Student: The target is a protein-serine/threonine phosphatase from Macrostomum lignano: MIQHKVGRQNDRVVFAESLSRGLQIVVDMPCNKVLDRLYVGSIETLTPYYLTLYNIRQIVSVSDCGEGYEELVHTTMHNPATGEDLPLLQYYVGDLTKSQISMHFDSCALFTHHGRVHDKNVLVHCNQGVSRSPAIVTAYLMCLADDMELVEILQALKVMRSKININTAFISQLLDFKTKWARKVWSNIKYELGDWWKVGLDRSRLERYSKRFVERGLQLQEMPEIQRCQNQDE

The starting nanobody is: QVQLQESGGGLVQAGGSLRLSCAASGSISIFYAPGWYRQAPGKEREFVAAISWREGTGYADSVKGRFTISRDNAKNTVYLQMNSLKPEDTAVYYCAVQSILIPNARYWGQGTQVTVSS

Backbone model:
């Protein structure tokens, strides 16, 4: 079997190998649906095949930075299968305990929601789709569903994509974001988008999957000890 | 459309301090992380510092511990406090913002000269 390389601007070695396997048997899906028009996944999703299969038309791409600082760049990615240039918000942040992944939670949330309300399927991905892109998605969901606890959101995500395992420093940053910022960020998103912000707000899938997590007796075993202070009534 | 105006540059002795300001005209609510960049003679423009609207900060390694970025949202202004200045900090300093919603839409100020004498 000879690998077919796709090209350097849209593809990494991982992409080429995923394309080869996509014609035969795909054991693990590269991305998973979180909500209508919202997907979370790995870099393997960034091929013309998977972008077209999931009709991805807007992308948050989380990758390592070489200089150890968090940077956000808005550009485009060309899909040669459709000829379309897709909005791409590139977030450079490492999957390290020292990384300030929360620095651009607000910008990523605005970009993501903007795509969804304009009828675009939005993909949020990192290299493995295990920690960084799930953290970015979680921050957005805390804005959208401010009456859900962080634990409930994480439970739902774990059922949707079993590989999700957000590092402990990012969990701490998510708790801080929920407490201090999520409602303010959501207010800004509504202000910027006007009446458009109301479109596509169905979050019933989160509630169903959080309940499914509990019903199956699953555990968030590799998460930091999430203080029961998500439920301040205890 | 946003317009950015830097001020506060000038000549300073090594070890001294300067404070740069970046004032924005027009709405910047759809722009992220105002930042400072600099360009020394004969060199490419390089990143210096950025601040999120939630006041999270990032710095280039060459300025960490010496420079502090801050903001005043009421004045629509971003500041760069530069301490312990070195001759290597000599450059034109630019303020920039990038649109969250429009690809490749980055807006720059005209720049302010900082010269650090030895």
């Amino acid at each position: 079997m000879i690998q077919h390389k796709v090209g350097r601007q849209n593809d990494r070695v991982v992409f080429a190998e995923s394309l080869s396997r996509g014609l035969q048997i795909v054991v693990d899906m590269p991305c998973n649906k979180v909500l209508d028009r919202l997907y979370v996944g790995s870099i393997e999703t960034l091929t013309p095949y998977y972008l077209t299969l999931y009709n991805i038309r807007q992308i948050v791409s989380v990758s390592d930075c070489g200089e150890g600082y968090e940077e956000l760049v808005h550009t485009t990615m060309h899909n040669p299968a459709t000829g379309e240039d897709l909005p791409l918000l590139q977030y450079y942040v490492g999957d390290l305990t020292k990384s300030q992944i929360s620095m651009h939670f607000d910008s990523c949330a605005l970009f993501t929601h903007h795509g969804r309300v304009h009828d675009k399927n939005v993909l949020v991905h990192c290299n493995q789709g295990v920690s960084r892109s799930p953290a970015i998605v979680t921050a957005y969901l805390m804005c959208l569903a401010d009456d859900m606890e962080l634990v409930e959101i994480l439970q739902a995500l774990k059922v949707m994509r079993s590989k999700i395992n957000i590092n402990t420093a990012f969990i701490s940053q998510l708790l801080d974001f929920k407490t201090k910022w999520a409602r303010k960020v959501w207010s800004n998103i509504k202000y910027e988008l006007g009446d458009w912000w109301k479109v596509g707000l169905d979050r019933s899938r989160l509630e169903r999957y959080s309940k499914r997590f509990v019903e199956r007796g699953l555990q968030l075993q590799e998460m930091p000890e999430i203080q029961r202070c998500q439920n301040q009534d205890e | 459309q946003v317009q950015l105006q830097e001020s506060g540059g000038g000549l300073v002795q090594a070890g001294g301090s300067l404070r740069l300001s970046c004032a924005a005209s027009g709405s910047i609510s759809i722009f992220y992380a105002p930042g400072w960049y600099r360009q020394a003679p004969g060199k490419e423009r390089e990143f210096v510092a950025a601040i999120s609207w939630r006041e999270g900060t990032g710095y280039a390694d060459s300025v960490k511990g010496r420079f502090t970025i801050s903001r005043d949202n009421a004045k629509n202004t971003v500041y760069l406090q530069m301490n312990s200045l070195k001759p290597e900090d000599t450059a034109v300093y630019y303020c920039a913002v990038q649109s969250i919603l429009i690809p490749n839409a980055r807006y720059w100020g005209q720049g302010t000269q900082v010269t650090v004498s030895s």

All structures and binding effects here are computational predictions, not experimental measurements.

What does T57→Y do in the binder's CDR2, where threonine only grazes target Q100 and M103?

Tutor: It is predicted to be harmless but no better, so the starting design remains the template, our best so far. Tyrosine rests against M103, apparently adding little.

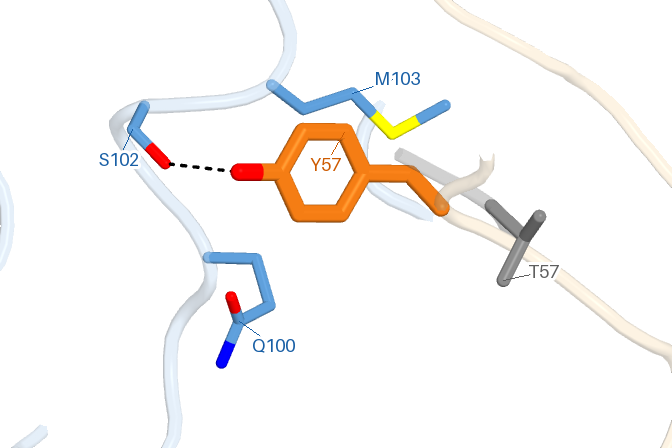
T57→Y near target Q100, S102 and M103, with the old side chain gray, the new one orange and target residues blue. Here and below, any dashes link polar atoms that lie close in one sampled model; some don't hold up in repeat predictions, and the text doesn't count them.

Student: What about N104→Q + R106→H in CDR3? N104 hydrogen-bonds with target T75 and, backbone to backbone, with H74; R106 brushes target E71 and L72.

Tutor: This design ranks far lower, and the template stays. The binder cannot be placed reliably. Disturbing N104's bonds could be responsible, but the replacements cannot be judged separately.

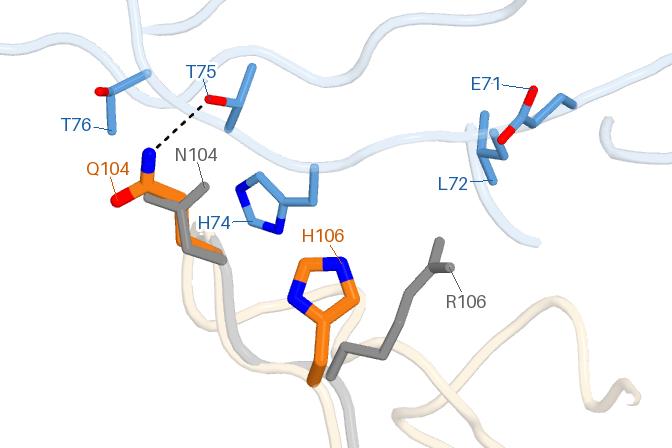
N104→Q + R106→H near target E71, L72, H74 and T75.

Student: And G56→W in CDR2, where glycine hardly reaches target M103?

Tutor: It is expected to hurt and is dropped. Tryptophan lies against target Q100, S102 and M103, but perhaps the loop needs glycine's flexibility more than added contact.

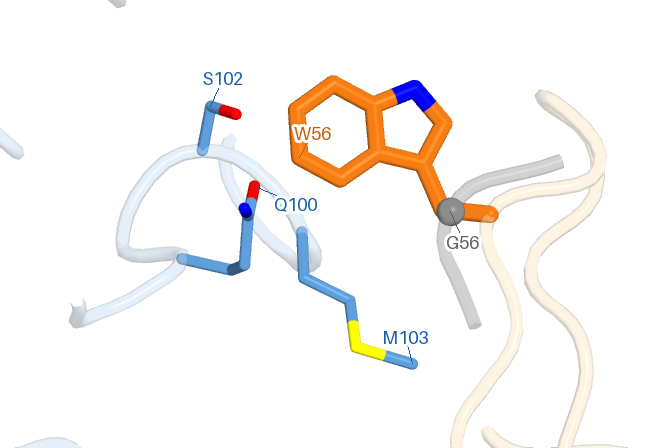
G56→W beside target Q100, S102 and M103.

Student: In CDR3, Q98 rests on target H74. How does Q98→L fare?

Tutor: It is predicted to bind far better and becomes the template. Leucine covers target L72, V73 and H74, a partly nonpolar stretch that probably suits it better than a polar amide. Elsewhere, binder I30 and F47 gain contact with target L110 and E71, respectively, and binder S52 hydrogen-bonds to the target's M103 backbone.

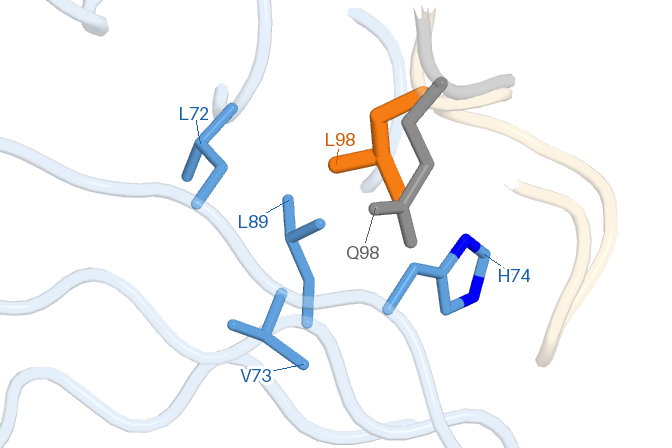
Q98→L with target L72, V73, H74 and L89.

Student: Its neighbor S99 hydrogen-bonds through its backbone to target H74. What happens with S99→R?

Tutor: The design ranks lower and is set aside. Arginine keeps that bond, so the local contacts don't explain the result. Farther away, binder R54 loses a backbone bond to target D106, and binder P103 leaves target P87.

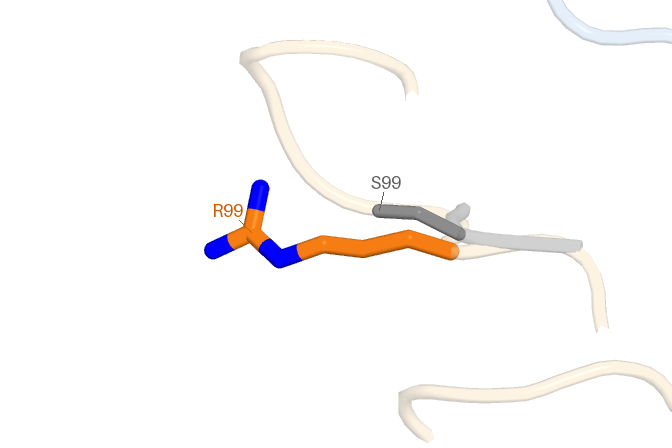
S99→R, with no target residue close enough to draw.

Student: Binder R106 now hydrogen-bonds to the backbone of target L72. What about R106→Y?

Tutor: It is computed to be strongly unfavorable, so arginine stays. Tyrosine merely skims target L72, V73 and H74, while CDR1 and CDR2 contacts rearrange. A rigid ring probably cannot reach the backbone carbonyl as flexible arginine does.

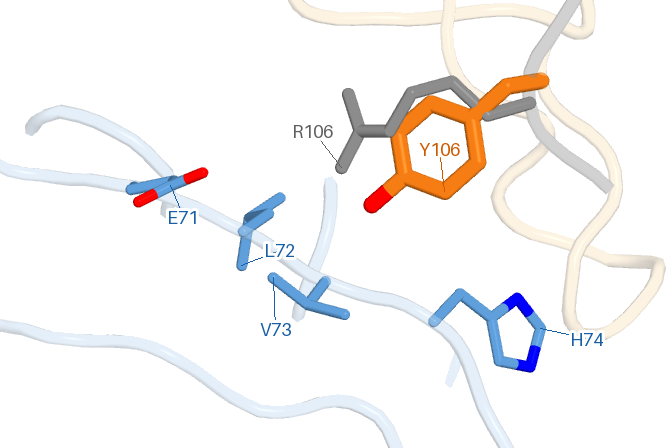
R106→Y near target E71, L72, V73 and H74.

Student: In CDR1, F31 lies against target L110 and E192. What does F31→M do?

Tutor: The design is predicted to bind much worse and is discarded. Methionine finds no lasting contact, and binder I30 and F47 lose their contacts with target L110 and E71. Its flexible chain may support the loop less well.

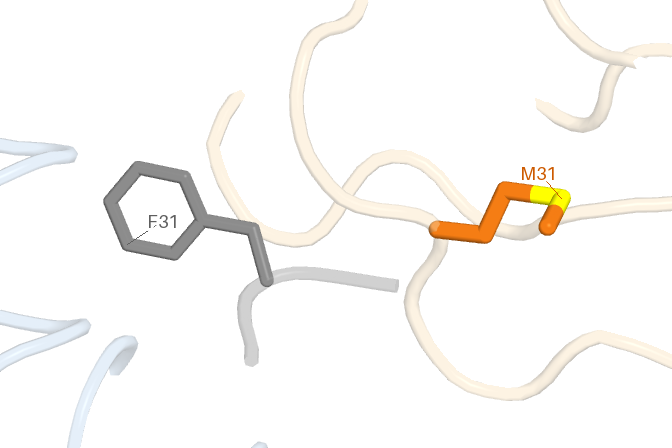
F31→M, with the old binder overlaid on the new pose and no target residue close enough to draw.

Student: And S99→H, at the serine whose backbone bonds to target H74?

Tutor: That is expected to help, giving a new template. Histidine keeps the same bond, so its direct contacts offer no explanation. The effect may be indirect: binder S29 gains hydrogen bonds to target N188 and E192, though binder I30 and F31 leave target L110.

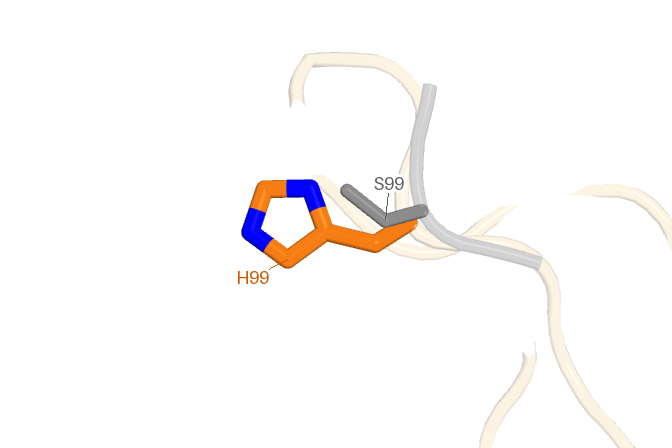
S99→H, with no target residue near enough to show.

Student: In this template, CDR2's S52 only brushes target M103. How does S52→R do?

Tutor: It ranks far lower and is not kept. No dependable binding arrangement emerges; possibly there is too little room for arginine.

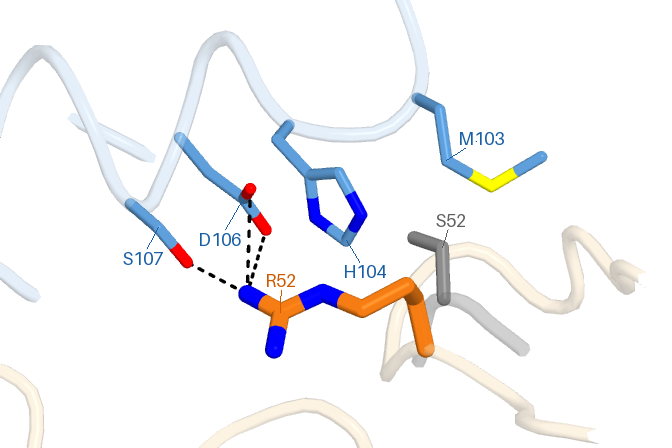
S52→R near target M103, H104, D106 and S107.

Student: What about L98→M, where the binder's leucine covers target L72, V73 and H74?

Tutor: It is predicted to be harmful, so leucine remains. Methionine touches the same residues, while binder S29 loses its bonds to target N188 and E192. Leucine's branched shape may matter as well as its nonpolar character.

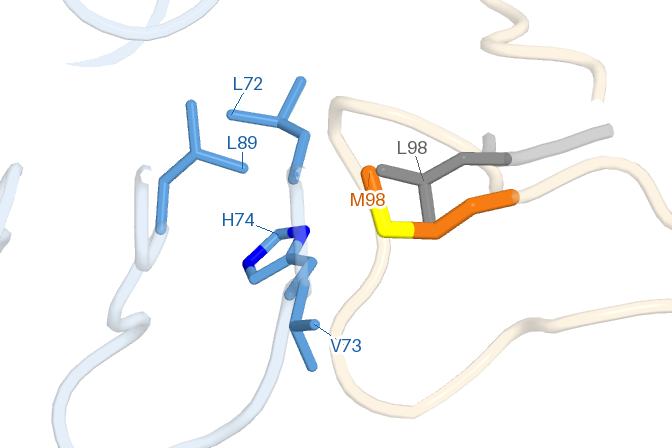
L98→M with target L72, V73, H74 and L89.

Student: CDR3's P103 nestles against target H74, T75, T76 and P87. What follows from P103→H?

Tutor: The design is predicted to bind far worse, leaving the template unchanged. Its placement is too uncertain to assign contacts. Proline's compact ring probably both fits this surface and shapes the loop.

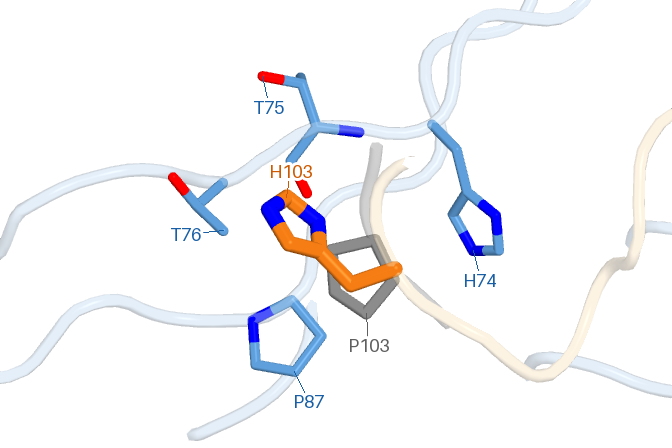
P103→H beside target H74, T75, T76 and P87.

Student: And S52→I, at the serine lightly touching target M103?

Tutor: It is computed to be highly unfavorable, and serine stays. Again there is no reliable placement. Since charged and nonpolar replacements both fare badly, this position seems to need something small.

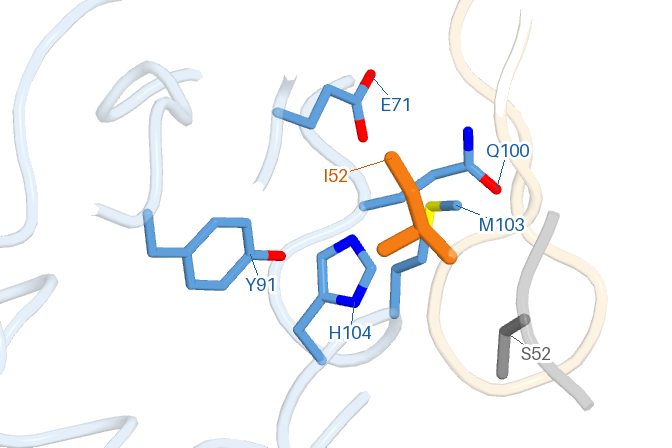
S52→I overlaid on the earlier design's pose, near target E71, Y91, Q100, M103 and H104.

Student: What about F31→L + R54→T? Binder F31 now has no stable contact. R54, in CDR2, hydrogen-bonds to the target's S102 and M103 backbones, forms a salt bridge with D106, and leans on F177 and W181.

Tutor: The pair ranks higher and is carried into the template. Leucine meets target E192. Threonine touches W181 and hydrogen-bonds to D106 through both backbone and side chain, while binder I30 shifts onto target D106, V185 and N188. A short hydroxyl side chain may suit the aspartate well, but neither replacement can be credited alone.

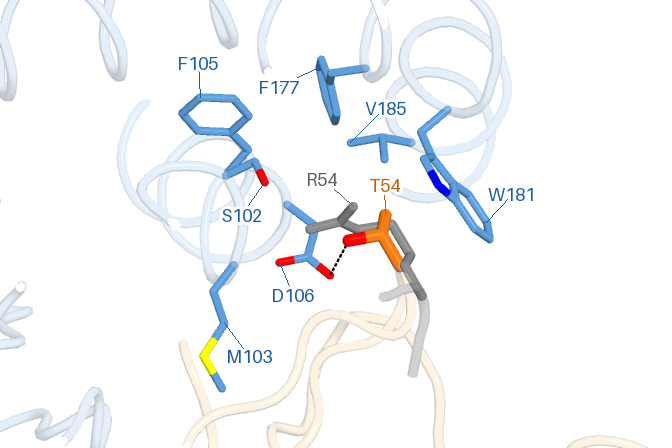
R54→T among target S102, M103, D106, F177 and W181.

Student: How about L98→R + L101→P in CDR3? L98 covers target L72 through H74, and L101 contacts target L110 and H114.

Tutor: Together they are expected to hurt, so both leucines stay. Arginine keeps the packing and bonds to L72's backbone, but binder R106 loses its own bond there. Proline retains only H114. Competition between the arginines or lost nonpolar contact could be the cause.

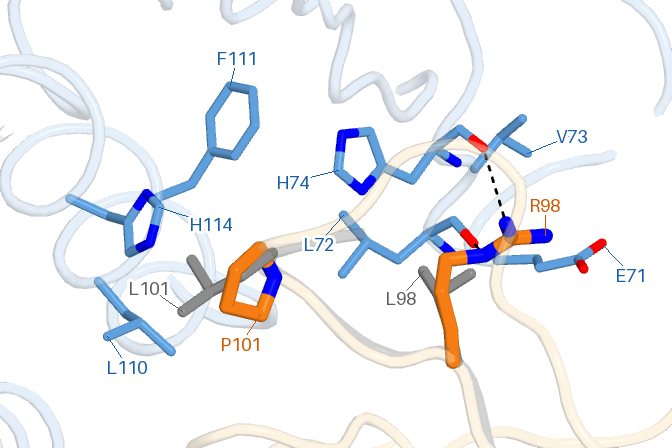
L98→R + L101→P near target L72, V73, H74, L110 and H114.

Student: And S29→T + I30→N in CDR1? S29 hydrogen-bonds to target E192, while I30 sits against target D106, V185 and N188.

Tutor: This design ranks much lower and is dropped. Threonine keeps the E192 bond, but asparagine touches only N188, and binder T54 loses its side-chain bond to D106. Removing a nonpolar group beside V185 is a plausible cost, though the pairing leaves that uncertain.

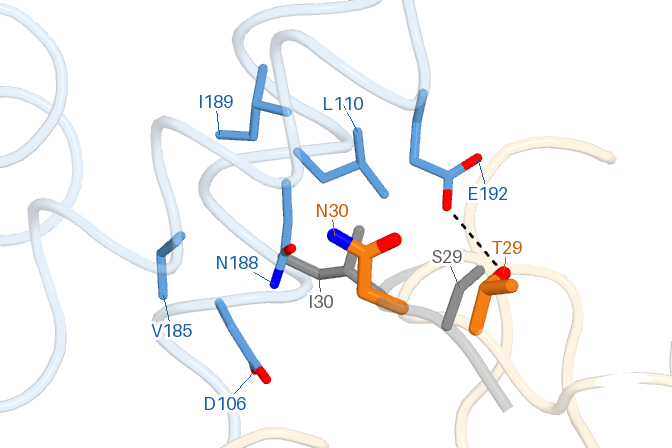
S29→T + I30→N near target D106, V185, N188 and E192.

Student: Which design is best overall?

Tutor: The one carrying F31→L + R54→T + Q98→L + S99→H. It is predicted to bind far better than the start, with a confidently modelled interface: QVQLQESGGGLVQAGGSLRLSCAASGSISILYAPGWYRQAPGKEREFVAAISWTEGTGYADSVKGRFTISRDNAKNTVYLQMNSLKPEDTAVYYCAVLHILIPNARYWGQGTQVTVSS

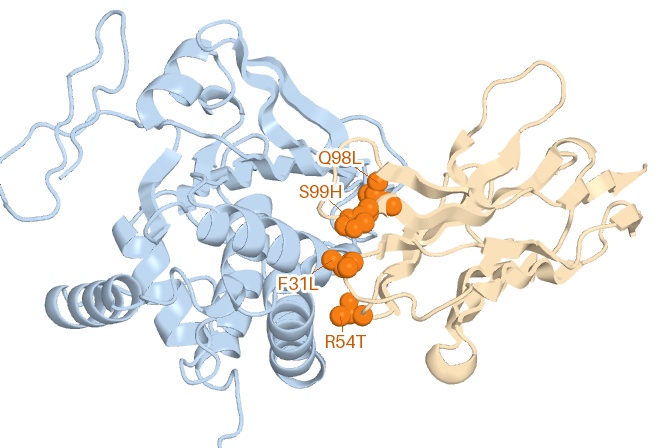
The whole final complex, with the target pale blue, the binder pale orange and side chains differing from the start as orange spheres.

Student: So what does this target want from a binder?

Tutor: The predictions favor a CDR3 whose backbone hydrogen-bonds to target H74, with a branched, nonpolar leucine at binder position 98 alongside. Binder I100 and L101 cover the target helix around L110, compact P103 and polar N104 meet the H74 strand, and binder R106 pairs with target E71 and the L72 backbone. Histidine is favored at binder position 99, for unclear reasons.

In CDR2, they favor small residues at 52 and 56, with W53 against the target helix around W181 and V185. Binder T54, bonding to target D106, is favored together with L31. In CDR1, S29 offers a hydroxyl to target E192, and I30 a nonpolar surface to target V185.

They argue against bulk at binder positions 52 and 56, methionine at 31 or 98, arginine at 99, and aromatic rings in place of P103 or R106.